Engineer: The target is the ribonuclease VapC from Actinomycetes: MIVWDTGALVAAADADDQDHARCVELMRRTPRPLLVPYPVLTEVCYLLEREHGTRAEAAFLRSISLGQISLIPLAAADIDRMVELVEKYADFPLGAVDASVFAIAERLGADAIATLDRRHFSVVRPRTPHSFALLP

The starting nanobody is: EVQLVESGGGVVQPGRSLRLSCAASGFTFSDYVMSWVRQAPGKGLEWIGDIYTDGSTSYNPSLKSLVTISRDDSTNTLYLQMNSLRAEDTAIYYCAKHHPKFAFYYDLWGKGTLVTVSS

Structure prediction before any mutation:
């Protein structure tokens, strides 16, 4: 089970991104639907619309309605966990979107996080003894 | 003319199999990832699966045991094999071409072919 972060999704969506090829390969070998936290959706949409316009944003949203992406809503427990994470890693800082990825990955028992931000995700320690692989 | 044309739809009894075809013209078919998508009456679009340029496939998990996507680059034709059809498989079936630069975006759609599963 893989939970997807913003950077990996944006790179997979855009052929001109320097990390496109390796994020597309990860997406290709990942069983669908891709698991995407709700906060990641808004961040991806913002970046895609800003860089590539409404058609790119709409295409990403359509992938959800088509069943290729499953949006994972935040539970109340995830919010409590995000508070802990943001406070603990204030010096980075760890942002709320990254915290939501960790909280959801922990709750779902994910094996890996799809991210290009290895610095933040490699330092944060999950509550479980199981650590997440960072892909690609 | 750049186009995708689906065929092979019709009325079929439950439990039967059906093979749909999609004829591509006006572009280099072998260069593109292709998809099948369907729309049941009164519902939104549902992704069935992708087939990549090397012939590998990805499927909607809810349909994976029922469908097989294949391509014949020598005839510019995309195929959808459907087995053990059920009434809920009644839909318009579309083939779609992926955008060359932007994943998730289909830049060309066929008009669709209707499959009705009915006794």
């Amino acid at each position: 089970m893989i939970v997807w972060d913003t950077g990996a999704l944006v790179a997979a969506a855009d052929a001109d991104d320097q990390d496109h090829a390796r994020c597309v390969e990860l997406m290709r070998r990942t069983p669908r639907p891709l698991l995407v936290p709700y906060p990641v959706l808004t961040e991806v949409c913002y970046l895609l619309e800003r860089e590539h316009g409404t058609r790119a944003e709409a295409a990403f949203l359509r992938s959800i309605s088509l069943g290729q992406i499953s949006l994972i809503p935040l539970a109340a427990a995830d919010i409590d966990r995000m508070v802990e994470l943001v406070e603990k890693y204030a010096d980075f800082p760890l942002g709320a979107v990254d915290a939501s990825v960790f909280a959801i990955a922990e709750r779902l028992g994910a094996d890996a996080i799809a991210t290009l931000d290895r610095r933040h995700f490699s330092v944060v320690r999950p509550r479980t003894p199981h650590s997440f692989a960072l892909l690609p | 003319e750049v186009q995708l044309v689906e065929s092979g739809g019709g009325v079929v009894q439950p439990g039967r199999s059906l093979r749909l075809s999609c004829a591509a013209s006006g572009f280099t078919f072998s260069d593109y990832v292709m998809s099948w998508v369907r729309q049941a009456p009164g519902k939104g679009l549902e992704w069935i699966g992708d087939i990549y340029t090397d012939g590998s496939t990805s499927y909607n998990p809810s349909l994976k045991s029922l469908v097989t996507i294949s391509r014949d680059d020598s005839t510019n034709t995309l195929y959808l094999q459907m087995n053990s059809l059920r009434a809920e498989d009644t839909a318009i079936y579309y083939c779609a071409k992926h955008h060359p630069k932007f994943a998730f975006y289909y830049d060309l759609w066929g008009k669709g072919t209707l499959v009705t599963v009915s006794s």

How does it sit?

Analyst: All structures and outcomes here are computational estimates, and none has been measured. Numbering runs sequentially along each chain, not by an antibody scheme. In the binder's CDR2, D50 and D54 form salt bridges with target R32 and R28, respectively. CDR3 makes backbone hydrogen bonds to target A13 and A15 and sets F104 among target M27, F60, S63 and I69. Framework residues V37, L45 and W47 cover target L66.

Engineer: What happens with S56G+K101F?

Analyst: That candidate is a poorer predicted binder than the start. In CDR2, G56 loses serine's hydrogen bond to target R28. In CDR3, F101 keeps its backbone bond to target A15 and leans against it, but binder A103 loses hold of target A13. Either mutation could be responsible.

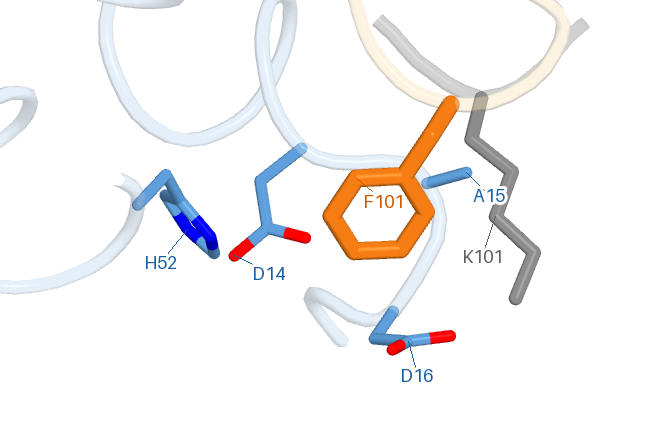
K101F near target D14, A15, D16 and H52, with the old side chain gray, the new one orange and target residues blue. Throughout, dashed lines are the polar contacts of just the one model drawn; a bond that most other predictions lack is treated as absent in the text.

Engineer: And Y52R, in CDR2?

Analyst: It is expected to be a weaker binder. Y52 lies against target R28 and hydrogen-bonds to R32. The mutant cannot be placed reliably, though repulsion from those two arginines is plausible.

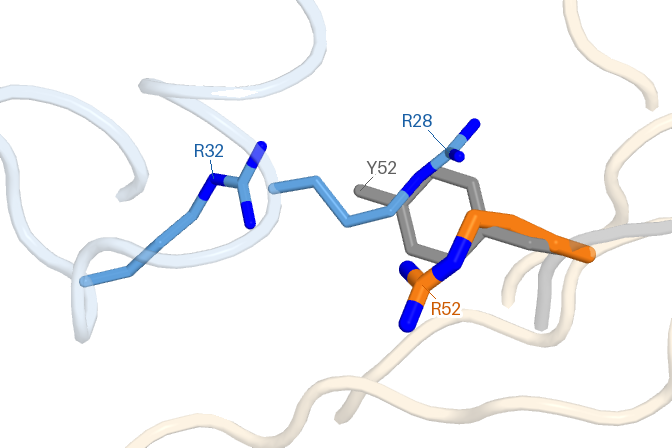
Y52R beside target R28 and R32.

Engineer: What about D50W+D54I?

Analyst: A far poorer predicted binder. Both acids that pair with target R32 and R28 become hydrophobic. Losing the salt bridges probably hurts, but there is no dependable structure to confirm it.

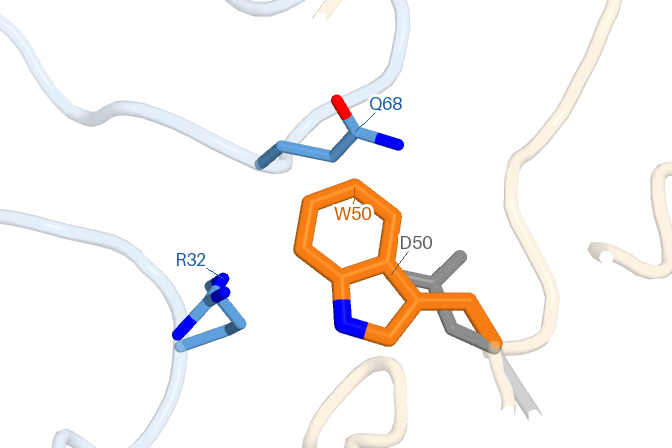
D50W beside target R32 and Q68.

Engineer: How does F104L+Y105I fare in CDR3?

Analyst: This one is expected to be a weaker binder. F104 occupies a largely hydrophobic patch, and Y105 rests on target A59. Smaller side chains may fill those spaces less well, although their placement is uncertain.

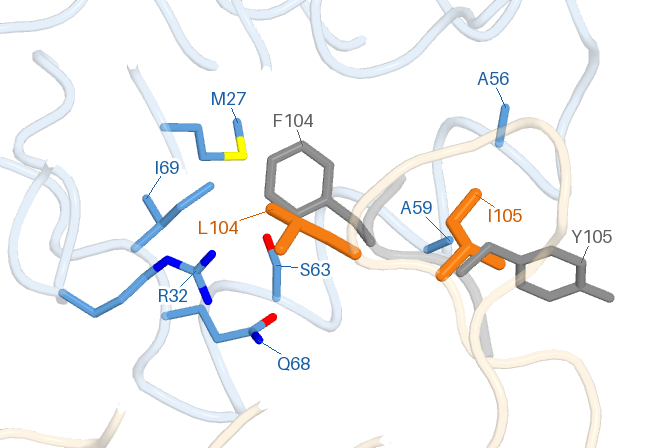
F104L+Y105I among target M27, A59, S63 and I69.

Engineer: And D54Q?

Analyst: It makes a poorer predicted binder. Neutral glutamine gives up the salt bridge to target R28 and finds no lasting partner, while binder A103 loses its contacts with target A13. That suggests polarity cannot replace charge here.

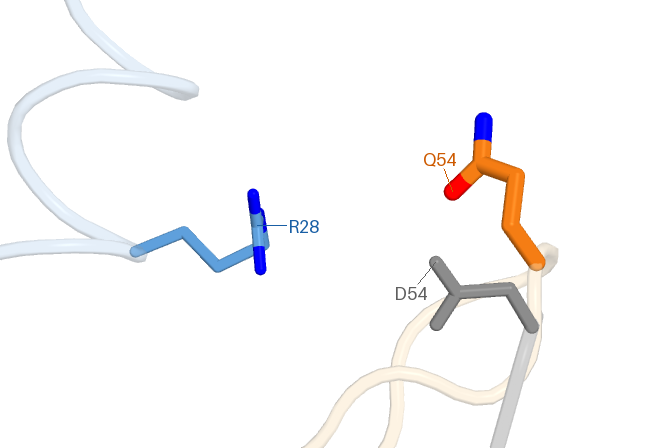
D54Q beside target R28.

Engineer: What does D54W+F104L give?

Analyst: We should expect a much weaker binder. It removes both the acid facing target R28 and the ring against target F60. The pose is unreliable, so damage at both sites is only an inference.

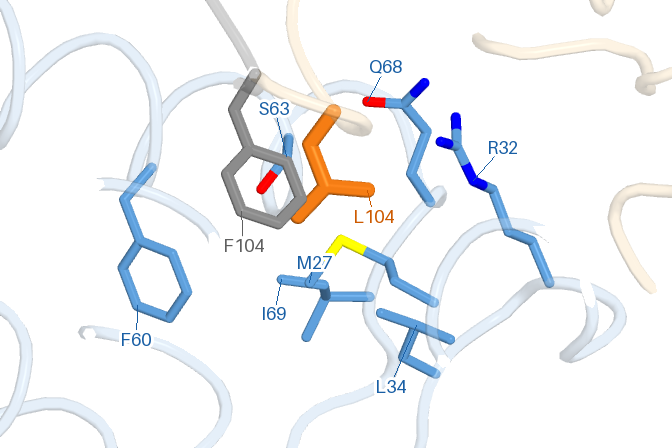
F104L among target M27, F60, S63 and I69.

Engineer: What about S58T, in CDR2?

Analyst: Predicted binding is about the same, so the start remains the current lead. Serine only grazes target R28, whereas threonine rests against R32. Binder A103 loses its packing with target A13, perhaps offsetting that gain.

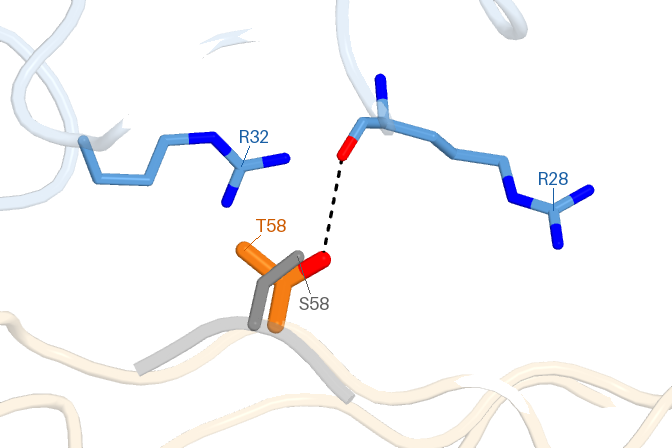
S58T beside target R28 and R32.

Engineer: And Y52W?

Analyst: This is a better predicted binder and becomes the current lead. Tryptophan gives up tyrosine's hydrogen bond to target R32, but stays against R28 and reaches V24. The broader ring seems to suit this helix face, where nonpolar contact may be worth more than that bond.

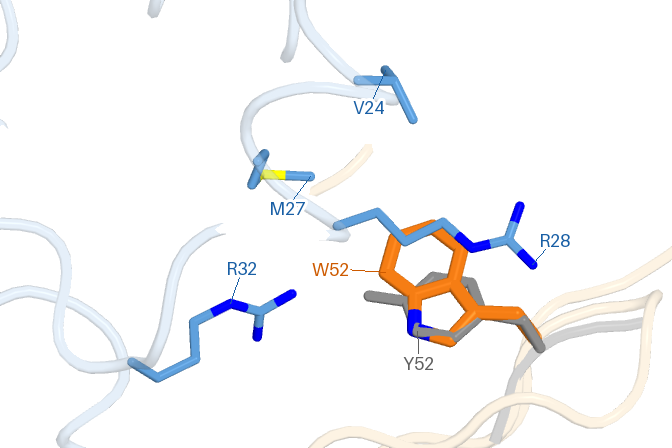
Y52W among target V24, M27, R28 and R32.

Engineer: What does adding A103Y+Y106M in CDR3 do?

Analyst: The candidate is expected to be a much stronger binder, and both mutations carry forward. Y103 keeps alanine's backbone bond to target A13, while its ring meets M27 and it hydrogen-bonds to R32 and Q68. M106 largely surrenders tyrosine's packing with target L66 and loses its bond to Q68. The contacts point toward Y103, but neighbors shift too, and the pair does not separate the two effects.

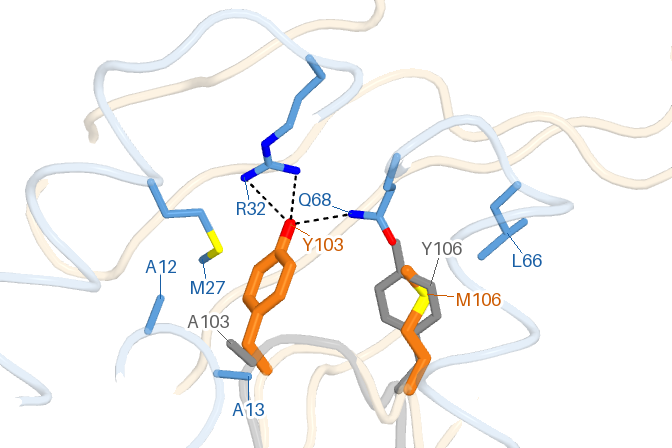
A103Y+Y106M among target A13, M27, R32, L66 and Q68.

Engineer: How about K101R+Y103V?

Analyst: That is a poorer predicted binder than the current lead. There, K101 forms a salt bridge with target D16, which arginine fails to reproduce despite its charge. V103 retains target A13 and M27 but has no hydroxyl for R32 and Q68. Either loss may matter.

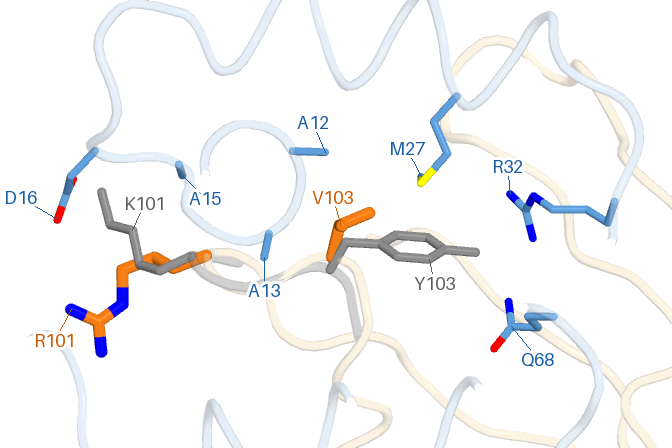
K101R+Y103V among target A13, A15, D16, M27, R32 and Q68.

Engineer: And S56G+F102V?

Analyst: Expected to be a stronger binder, it becomes the current lead. G56 drops the hydrogen bond to target R28. In CDR3, F102 touches target A13, L48 and A56, whereas V102 touches H52 and A56, and binder Y103 gains packing against target R32. A smaller residue may let the loop settle, but the contacts do not clearly explain the gain. S56G also appears in a losing pair, so its own effect is unresolved.

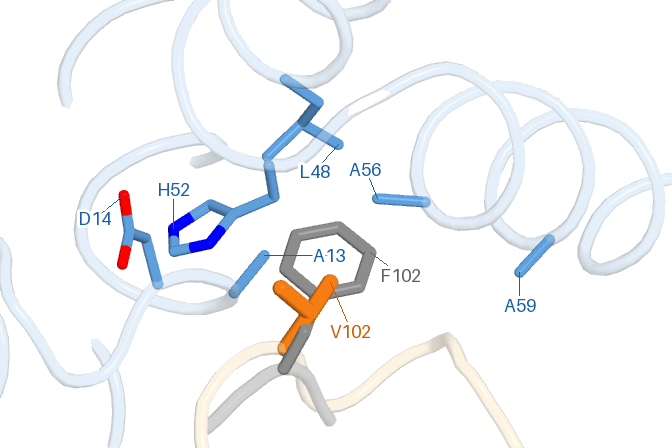
F102V among target A13, L48, H52 and A56.

Engineer: What comes of W52E+K101N?

Analyst: A much poorer predicted binder. E52 gains a salt bridge with target R28 but loses tryptophan's reach to V24 and M27. N101 loses both the salt bridge to target D16 and the backbone bond to A15. One new charge pair apparently cannot repay all that.

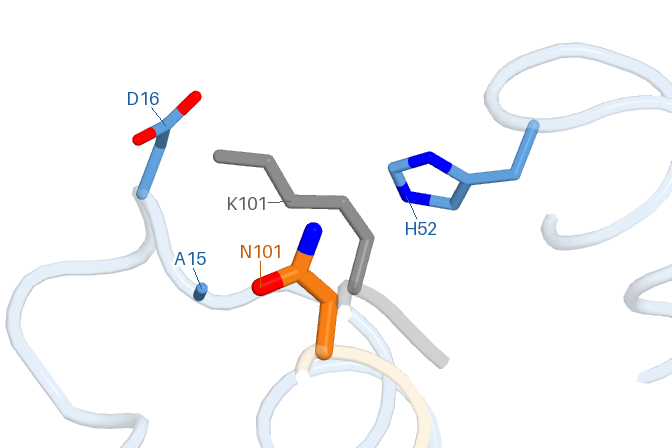
K101N beside target A15, D16 and H52.

Engineer: And W52D+F104L?

Analyst: It is expected to be a far weaker binder. D52 pairs with target R28, but binder D54 loses that same partner, so the acids may compete. Tryptophan's contacts with target V24 and M27 vanish, and L104 shifts toward M27 and Q68, away from L9, A13 and F60.

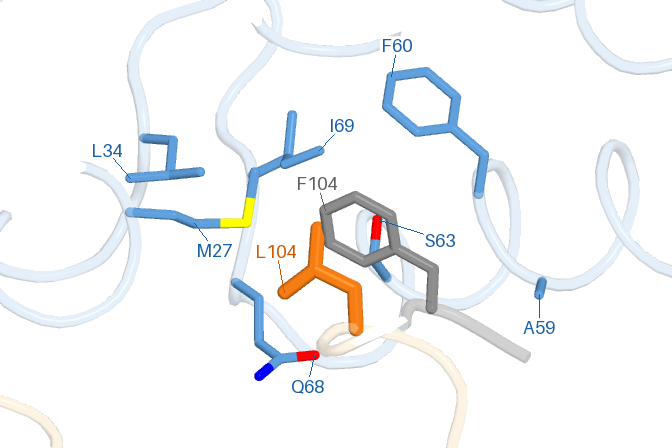
F104L among target M27, F60, S63, Q68 and I69.

Engineer: How does Y103V+Y105I compare?

Analyst: It is a far poorer predicted binder than the current lead. V103 keeps only the backbone bond to target A13, losing tyrosine's packing and its bonds to R32 and Q68. I105 still covers target R55 and A59 and adds A56, so position 103 looks the likelier cause.

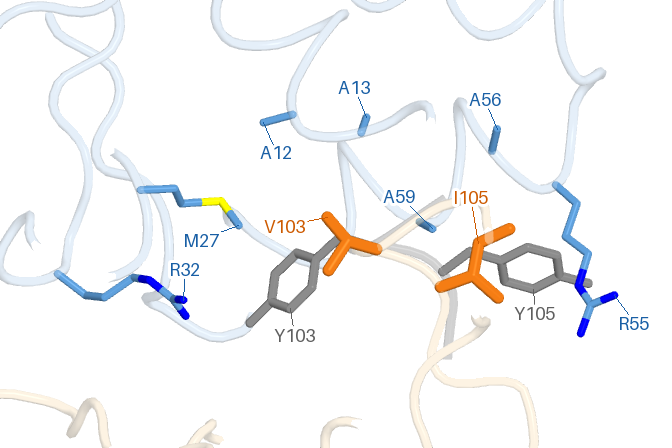
Y103V+Y105I among target A13, M27, R32, R55, A56 and A59.

Engineer: What about F104T?

Analyst: A much weaker binder is expected. Phenylalanine contacts target L9, A13, F60, S63 and I69, while threonine merely brushes A59 and F60. This mutation comes alone, and it suggests that a small polar side chain cannot fill the hydrophobic pocket.

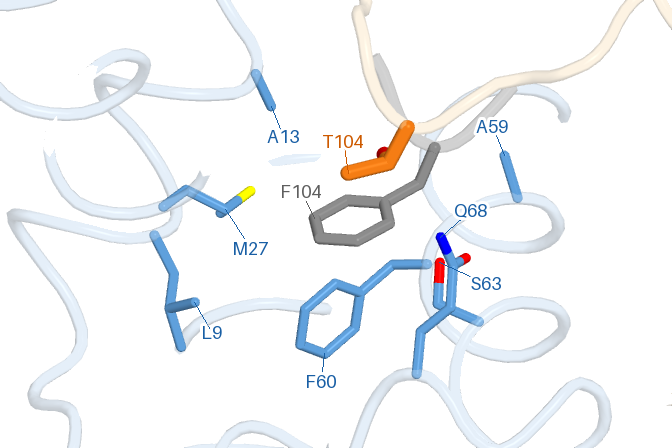
F104T among target L9, A13, A59, F60 and S63.

Engineer: Which design comes out best overall?

Analyst: The one carrying Y52W+S56G+F102V+A103Y+Y106M, a far better predicted binder than the start, with a confidently modelled interface: EVQLVESGGGVVQPGRSLRLSCAASGFTFSDYVMSWVRQAPGKGLEWIGDIWTDGGTSYNPSLKSLVTISRDDSTNTLYLQMNSLRAEDTAIYYCAKHHPKVYFYMDLWGKGTLVTVSS

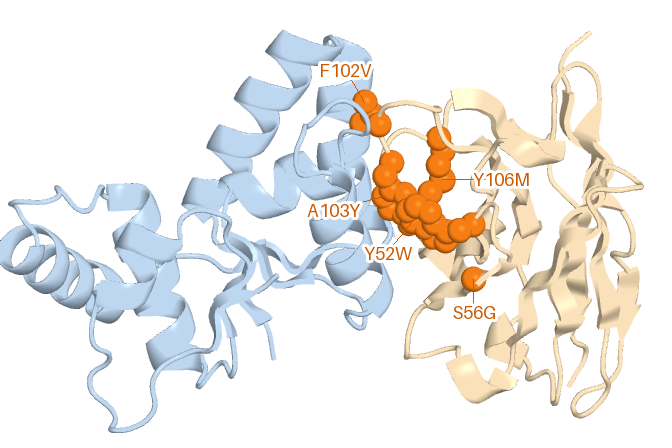
The final complex, with the target pale blue, the binder pale orange and side chains that differ from the start as orange spheres.

Engineer: So what does this target want from a binder?

Analyst: The predictions favor three aromatic anchors: W52 across target V24, M27 and R28, Y103 bonding to target R32 and Q68, and F104 in the pocket around target F60. They also favor matched charges, with binder D50, D54 and K101 facing target R32, R28 and D16, though only D54 is varied alone. Valine suffices at binder position 102, and framework L45 and W47, never varied, cover target L66. They argue against neutralizing those charges, putting a charged residue at binder position 52, or shrinking the rings at 103 and 104.